Designing a minibinder against a Bacillales thioesterase domain

A tyrosine at the end of a β-strand marks this site on a thioesterase domain-containing protein from Bacillales, offering a binder both its ring for packing and its backbone for hydrogen bonds. All structures and binding effects here are model predictions, and experiments might show otherwise.

Target sequence: MKKTTFIQPDPKAWLDTFHFEIPIKIRYCETDMLGHVNNVSYFMYFEQGRIEYFENLGLTEDLFSDKKVSVVADLECQYLAQLYLKDALKLHVRVAEIGRSSMDVQYAIVVDDALKAAGRGTIVLIDTESGKSTPIPDSARERISTFEGWM

Starting minibinder, 69 residues: SDFPYEIEVEPLDDGGYRVTIRFPADDPDDLFKEDRYVKMTFTADAFADFLGNLEYYLEMMHRLYFFGQ

Here is the predicted structure of the unmutated complex.
Amino acid sequence: MKKTTFIQPDPKAWLDTFHFEIPIKIRYCETDMLGHVNNVSYFMYFEQGRIEYFENLGLTEDLFSDKKVSVVADLECQYLAQLYLKDALKLHVRVAEIGRSSMDVQYAIVVDDALKAAGRGTIVLIDTESGKSTPIPDSARERISTFEGWM
Amino acid sequence: SDFPYEIEVEPLDDGGYRVTIRFPADDPDDLFKEDRYVKMTFTADAFADFLGNLEYYLEMMHRLYFFGQ
């Protein structure tokens, strides 16, 4: 079984596609008995980064309202190296693709320019009244496309 | 059961492992009505650490901190 399919064409080129990052402060409660940041904490970092990505683009009301919510349909993480409490990590976030009602969001955890973890997840926009998927608004599609440099 | 999800473990060509967890779409409070999947890819050493803490990790994922619920 091949190890990865979304880190394309190679890790260095893939990292160069990211244009948004936030610092993450690792907390003691996020480490396990082995001194490593526990595997579940990586997904909480992804969540924080995705929220801040959309906030930076002014999309909070489009994606996180009482009428429309984004839900995570799947998640992936490749644990390439350990994270420790004292690491100063940067979380990079990009939208790799936008479908009708979904987005492929990708994540890179970097410490001292070294890739420590790579992740992705599909988010789906749900109409809260119907409980069904709903199209991503054209304005959100345009803002993301502009930010990510898609022509 | 007390274990509402399925776990698959696949060995990788480089000696690592991929763990796939399927969360069935049977929670009436969940707005997403399809199965959800979490995939984790480990080196051999990281997999041993994961196994040592498996119950804790599954409980944390079950609480849905990263699914936004």

That tyrosine is the target's Tyr79. The binder's third strand runs alongside it, with Tyr37, Lys39 and Thr41 making backbone hydrogen bonds to target Leu75, Cys77 and Tyr79. The binder's helix lies against target Asn38, Asn39, Val40 and Met44, while binder Phe32 reaches from a loop to target Val71, Ala73 and Val124. Each round makes one replacement in the current lead, which at first is this design.

Round 1 makes A46H in the binder's helix, and computed binding goes up. Alanine only grazes target Gln82. Histidine reaches far enough to lie against target Tyr79, Ala81 and Gln82, and it hydrogen-bonds to the Ala81 backbone. A flat ring with polar nitrogens seems well suited to this partly aromatic, partly polar corner. Elsewhere, binder Arg18 gains a salt bridge with target Glu76. His46 is carried forward.

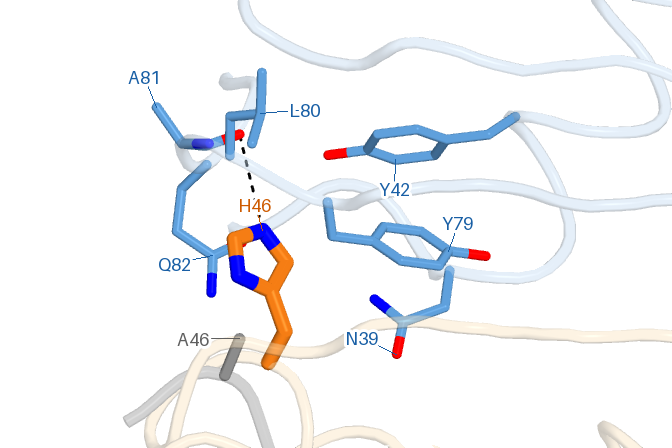
A46H near target Tyr79, Ala81 and Gln82, with the old side chain in gray, the new one in orange and target residues in blue. Only one of the repeated predictions is pictured each time, with dashes for its possible hydrogen bonds; only those that persist from model to model count as bonds in the text.

Round 2 tries D45E next door, and computed binding stays about level. Aspartate hydrogen-bonds to target Gln82, whereas the longer glutamate bonds to target His36 and rests against both. Trading one polar partner for another appears to be an even exchange, and Asp45 stays.

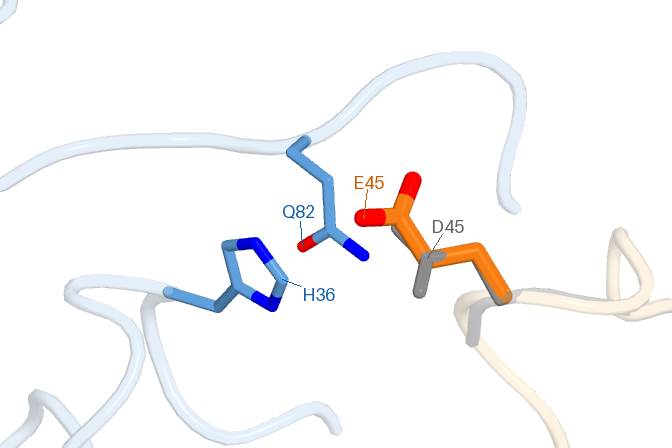
D45E beside target His36 and Gln82.

In round 3, R36K in the third strand is predicted to weaken binding sharply. Arginine lightly touches target Val71, Val72 and Ala73, while lysine holds no steady contact, and the binder shifts position. Binder Lys39 now pairs with target Ala73 and binder Thr41 with target Leu75, which loses its bond to binder Tyr37. The strand has apparently slipped by two residues. Since the charge is unchanged, arginine's shape or hydrogen bonding may help set the register. Arg36 is retained.

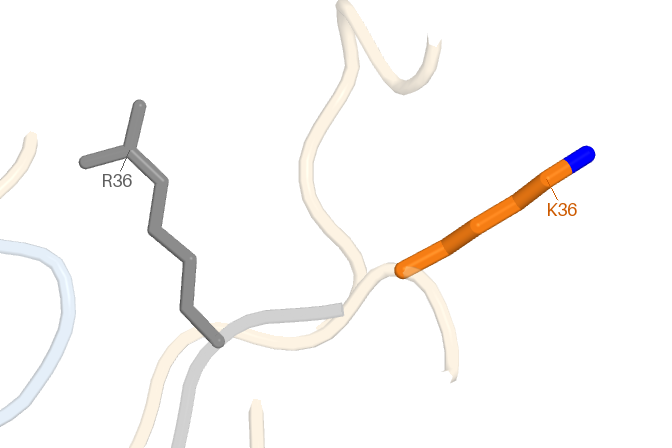
R36K, with the old binder laid onto the new pose and no target residue near enough to draw.

Round 4 brings F42L to the same strand, and computed binding goes up. Phenylalanine contacts target Asn39 and Tyr79, and leucine keeps only Tyr79. The smaller side chain may fit more easily, but the contacts alone do not explain the gain. Leu42 joins the current lead.

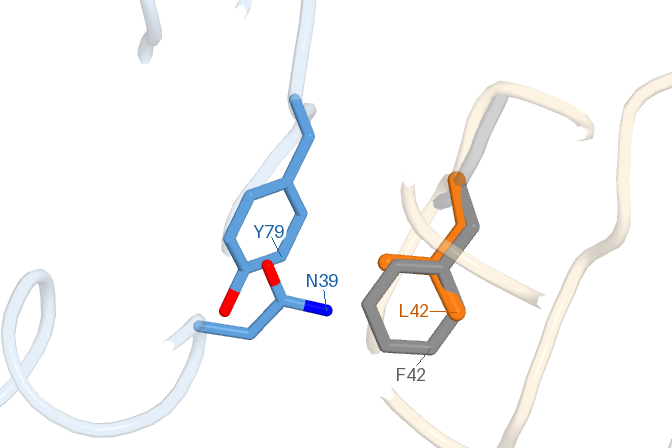
F42L beside target Asn39 and Tyr79.

With V9I in round 5, computed binding is essentially unchanged. The position lies in the binder's first strand, where neither side chain makes lasting contact with the target. Val9 remains.

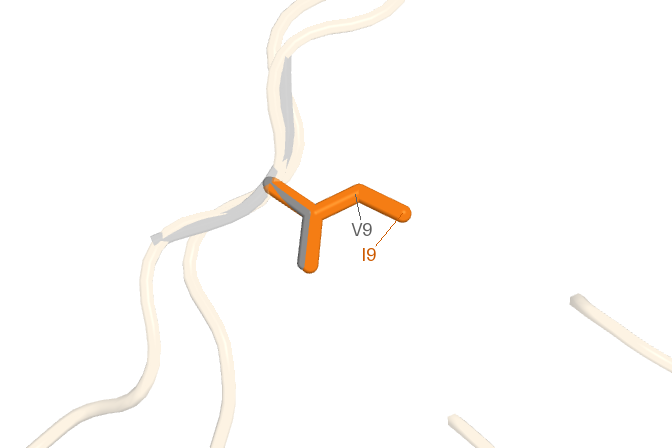
V9I, with no target residue close enough to show.

Round 6 tests V38W in the third strand, which is predicted to weaken binding. Valine sits against target Phe43. Tryptophan keeps that contact and adds target Leu75, but in the binder's helix Leu64 loses target Phe43, and Tyr65 loses target Val72 and Asp74. The bulky ring probably makes room for itself at the helix's expense, and Val38 is kept.

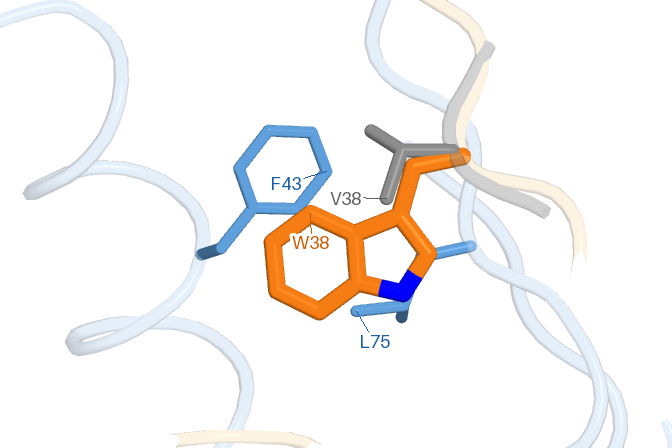
V38W against target Phe43 and Leu75.

Round 7 returns to the helix with H46V, and computed binding goes down steeply. Valine still touches target Tyr79, but gives up histidine's contacts with Ala81 and Gln82 and a backbone hydrogen bond to target Asn39. Binder Asp45 and Asp49 also lose their hydrogen bonds to the target. A short, branched, nonpolar side chain seems unable to support this polar network, so His46 stays.

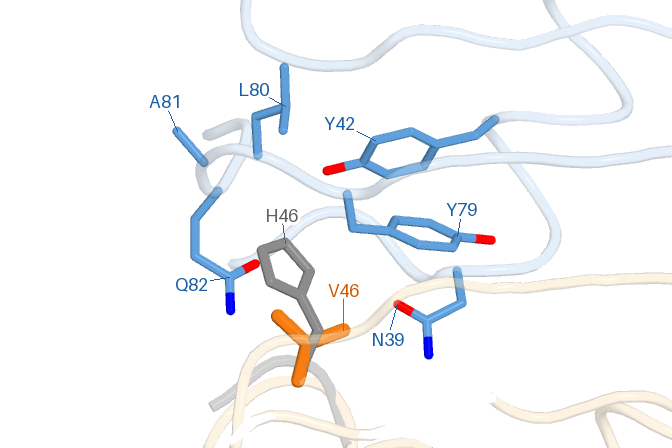
H46V among target Asn39, Tyr79, Ala81 and Gln82.

In round 8, H46N is predicted to weaken binding. Asparagine preserves the backbone bond to target Asn39 and hydrogen-bonds to target Gln82, which may be why it costs less than valine. It lacks histidine's packing against target Tyr79 and Ala81, however, and binder Asp45 and Asp49 again lose their bonds. Polarity alone appears insufficient, and the current lead keeps histidine.

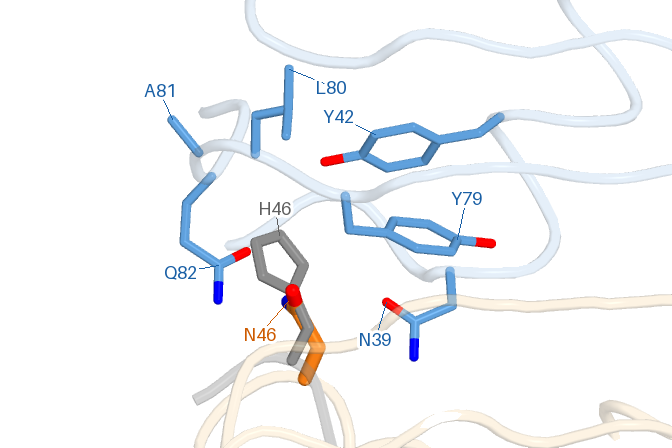
H46N among target Asn39, Tyr79, Ala81 and Gln82.

Round 9 makes L42M in the third strand, and computed binding holds steady. Methionine rests on target Tyr79 just as leucine does, suggesting that either aliphatic shape can serve against the ring. Leu42 remains.

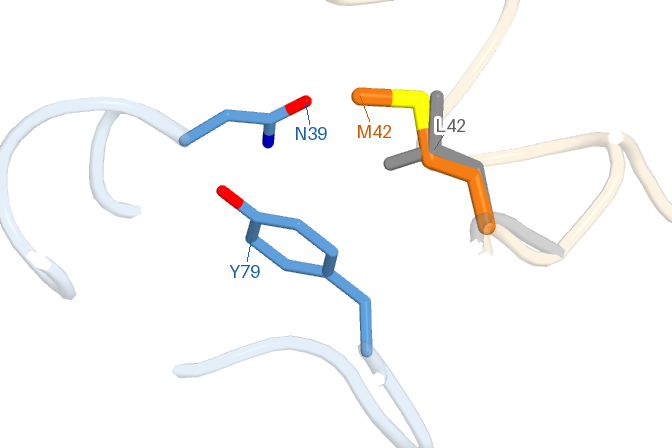
L42M beside target Asn39 and Tyr79.

Round 10 repeats D45E, now with Leu42 present, and computed binding again hardly moves. Glutamate once more switches the hydrogen bond from target Gln82 to His36, while binder His46 loses its backbone bond to target Asn39. Asp45 is retained.

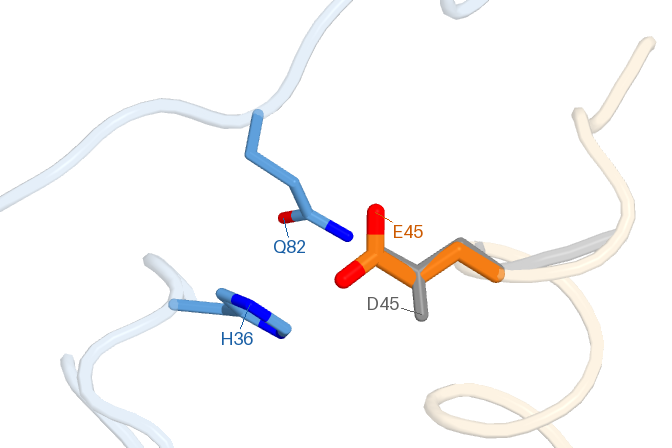
D45E with target His36 and Gln82.

In round 11 the replacement is V38L, and computed binding goes down. Both side chains contact target Phe43, so the contacts offer no explanation. Taken with the tryptophan result, this suggests that the position prefers a compact side chain, or valine's β-branching, which suits strands. Val38 stays.

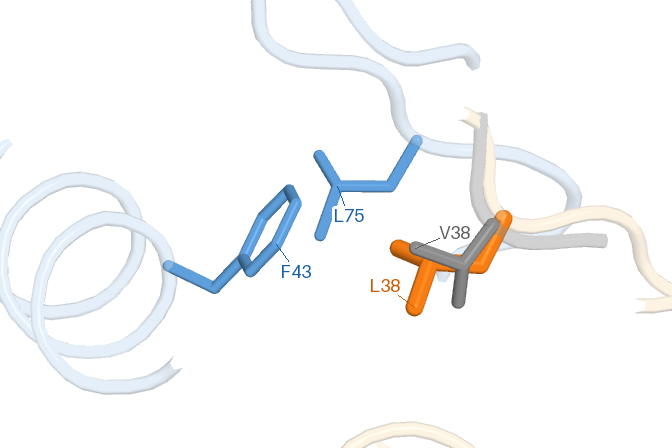
V38L near target Phe43 and Leu75.

Round 12 moves to a binder loop with L31D, which is predicted to weaken binding. Leucine brushes target Val69, Ile126, Thr128 and Gly131, whereas aspartate keeps only a faint contact with Gly131. A carboxylate is probably a poor match for this largely nonpolar patch. The current lead keeps Leu31.

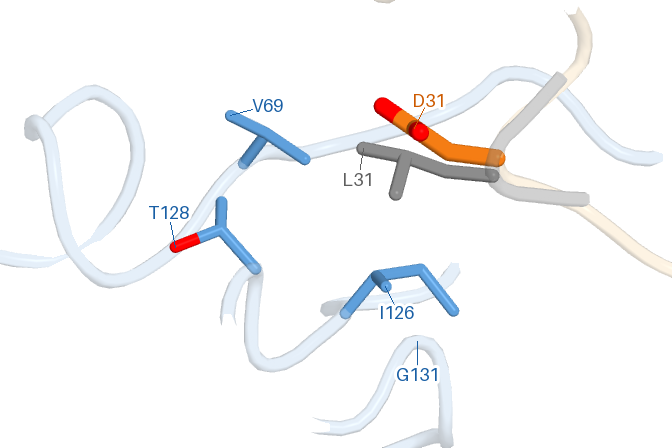
L31D near target Val69, Ile126, Thr128 and Gly131.

With D49S in the helix, round 13 sees computed binding go down. Aspartate hydrogen-bonds to target His36 and Gln82, despite lying near the negative charge of target Asp32. Serine removes that repulsion but loses both bonds and only skims target Asp32 and Asn39. Binder Asp45 and His46 each lose a hydrogen bond too. The network seems worth more than the charge relief, and Asp49 is kept.

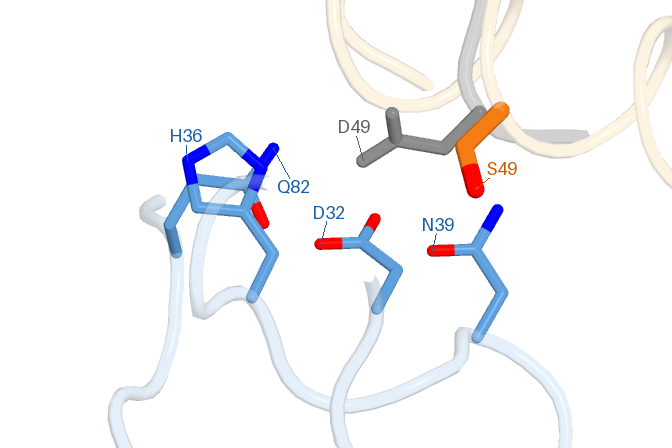
D49S among target Asp32, His36, Asn39 and Gln82.

Round 14 makes Y65L near the end of the helix, and computed binding goes up. Tyrosine lies across target Val72 through Leu75 and hydrogen-bonds to the Leu75 backbone. Leucine gives up that bond and the Ala73 contact. In exchange, binder Tyr37 gains a backbone bond to target Ala73, binder Arg36 settles against the same residue, and binder Leu64 meets target Met44. The smaller side chain may let the strands pair more fully, outweighing hydrogen bonds lost around binder His46. Leu65 is carried forward.

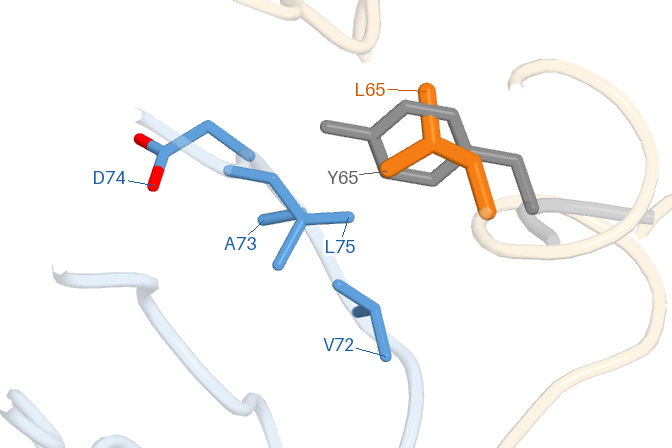
Y65L over target Val72, Ala73, Asp74 and Leu75.

In round 15, Y57D in the middle of the helix is predicted to strengthen binding. Tyrosine covers target Asn38, Asn39 and Val40 and bonds to the Asn39 backbone, while aspartate touches only Val40. Elsewhere, binder Leu12 and Asp13 engage target Met1, and binder Asp45 regains its bond to target Gln82. The local contacts do not explain the gain, although a target helix begins here, and the amino-terminal ends of helices generally favor a nearby negative charge. Asp57 enters the current lead.

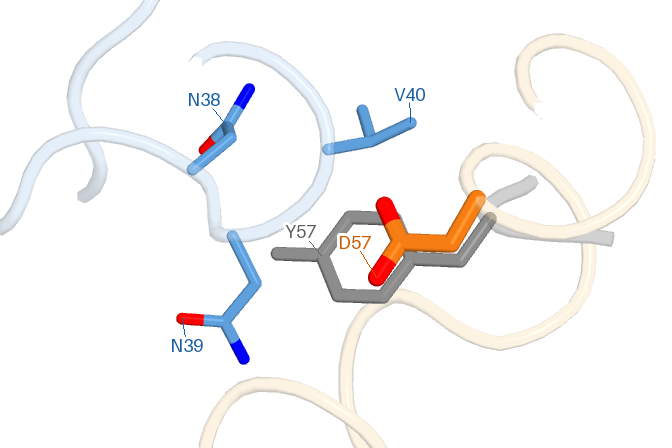
Y57D beside target Asn38, Asn39 and Val40.

Round 16 tries K39V in the third strand, leaving computed binding about the same. Both residues pair with target Leu75 and Cys77 through the backbone and lean on target Glu76. The positive charge therefore seems dispensable, even beside an acidic residue. Lys39 remains.

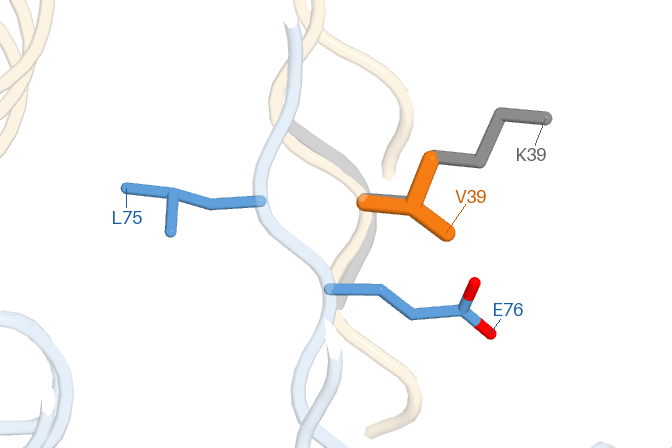
K39V next to target Leu75 and Glu76.

Round 17 makes D49E, with little change in computed binding. Unlike serine, glutamate keeps the hydrogen bonds to target His36 and Gln82, and it still lies near target Asp32. A carboxylate of either length appears adequate, and Asp49 stays.

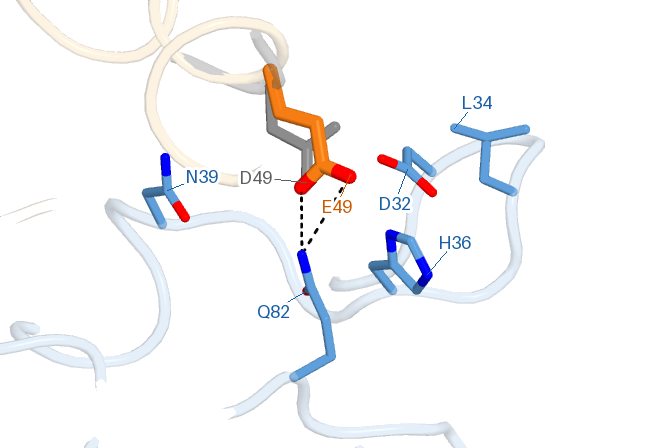
D49E among target Asp32, His36 and Gln82.

In round 18, M61L in the helix leaves computed binding level. Methionine only grazes target Val40 and Phe43, while leucine sits more firmly on both, and binder Gln69 picks up target Ile51. These added contacts bring no clear predicted benefit, so Met61 is kept.

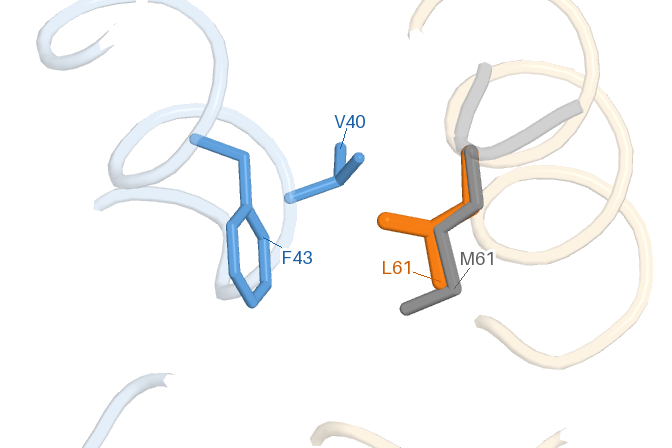
M61L against target Val40 and Phe43.

Round 19 tests L31V in the loop, and computed binding is much as before. Leucine by now rests on target Ile126 and Thr128, and valine keeps Ile126. Set beside the aspartate result, this suggests that nonpolar character matters more here than length. Leu31 is retained.

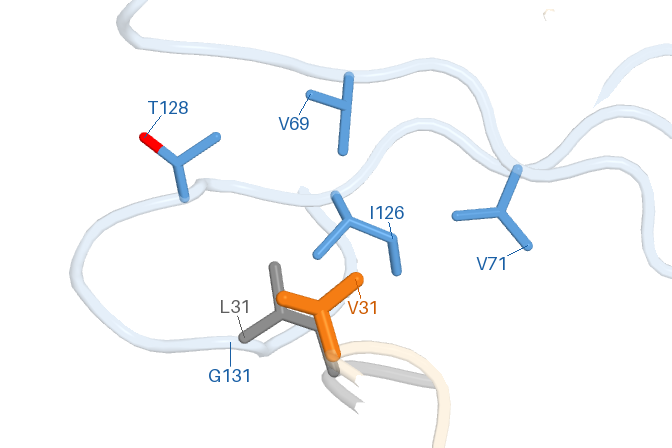
L31V near target Val69, Val71, Ile126 and Thr128.

The best design of the series carries A46H, F42L, Y65L and Y57D. Its computed binding is far above that of the start, and its interface is predicted with confidence.

Final sequence: SDFPYEIEVEPLDDGGYRVTIRFPADDPDDLFKEDRYVKMTLTADHFADFLGNLEYDLEMMHRLLFFGQ

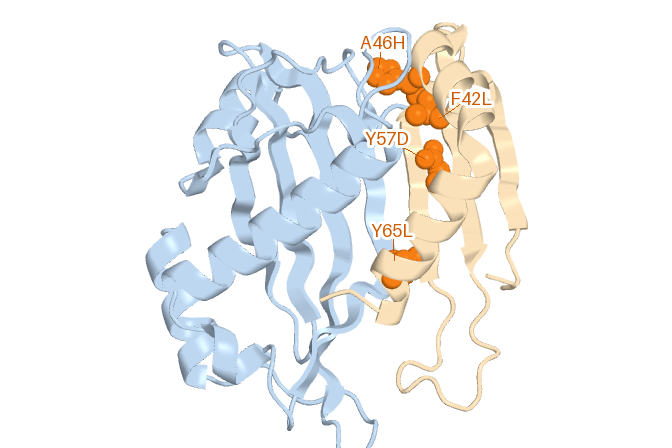
The whole final complex, with the target in pale blue, the binder in pale orange and the side chains that differ from the start as orange spheres.

Against this target, the predictions favor a binder strand whose positions 37, 39 and 41 pair by backbone with the target from Ala73 to Tyr79. On that strand they favor arginine at 36, compact valine at 38 against target Phe43, and leucine or methionine at 42 against target Tyr79. At the polar end of the site they favor histidine at binder position 46, reaching target Tyr79, Ala81 and Gln82, and a carboxylate at 49 to bond with target His36 and Gln82. Either acidic residue serves at 45.

Further along the binder's helix, the predictions prefer aspartate at 57 beside target Val40 and leucine at 65 over target Val72 and Leu75. In the loop, they prefer a nonpolar residue at 31 facing target Ile126. Binder Phe32, Met40, Tyr56, Met60 and Leu64 add hydrophobic packing in the model, though none is varied here.

The predictions argue against lysine at binder position 36, larger side chains at 38, a negative charge at 31, small substitutes for His46 and serine at 49. They also disfavor the starting aromatic rings at 42, 57 and 65, where a smaller side chain touches less of the target and yet gives better computed binding.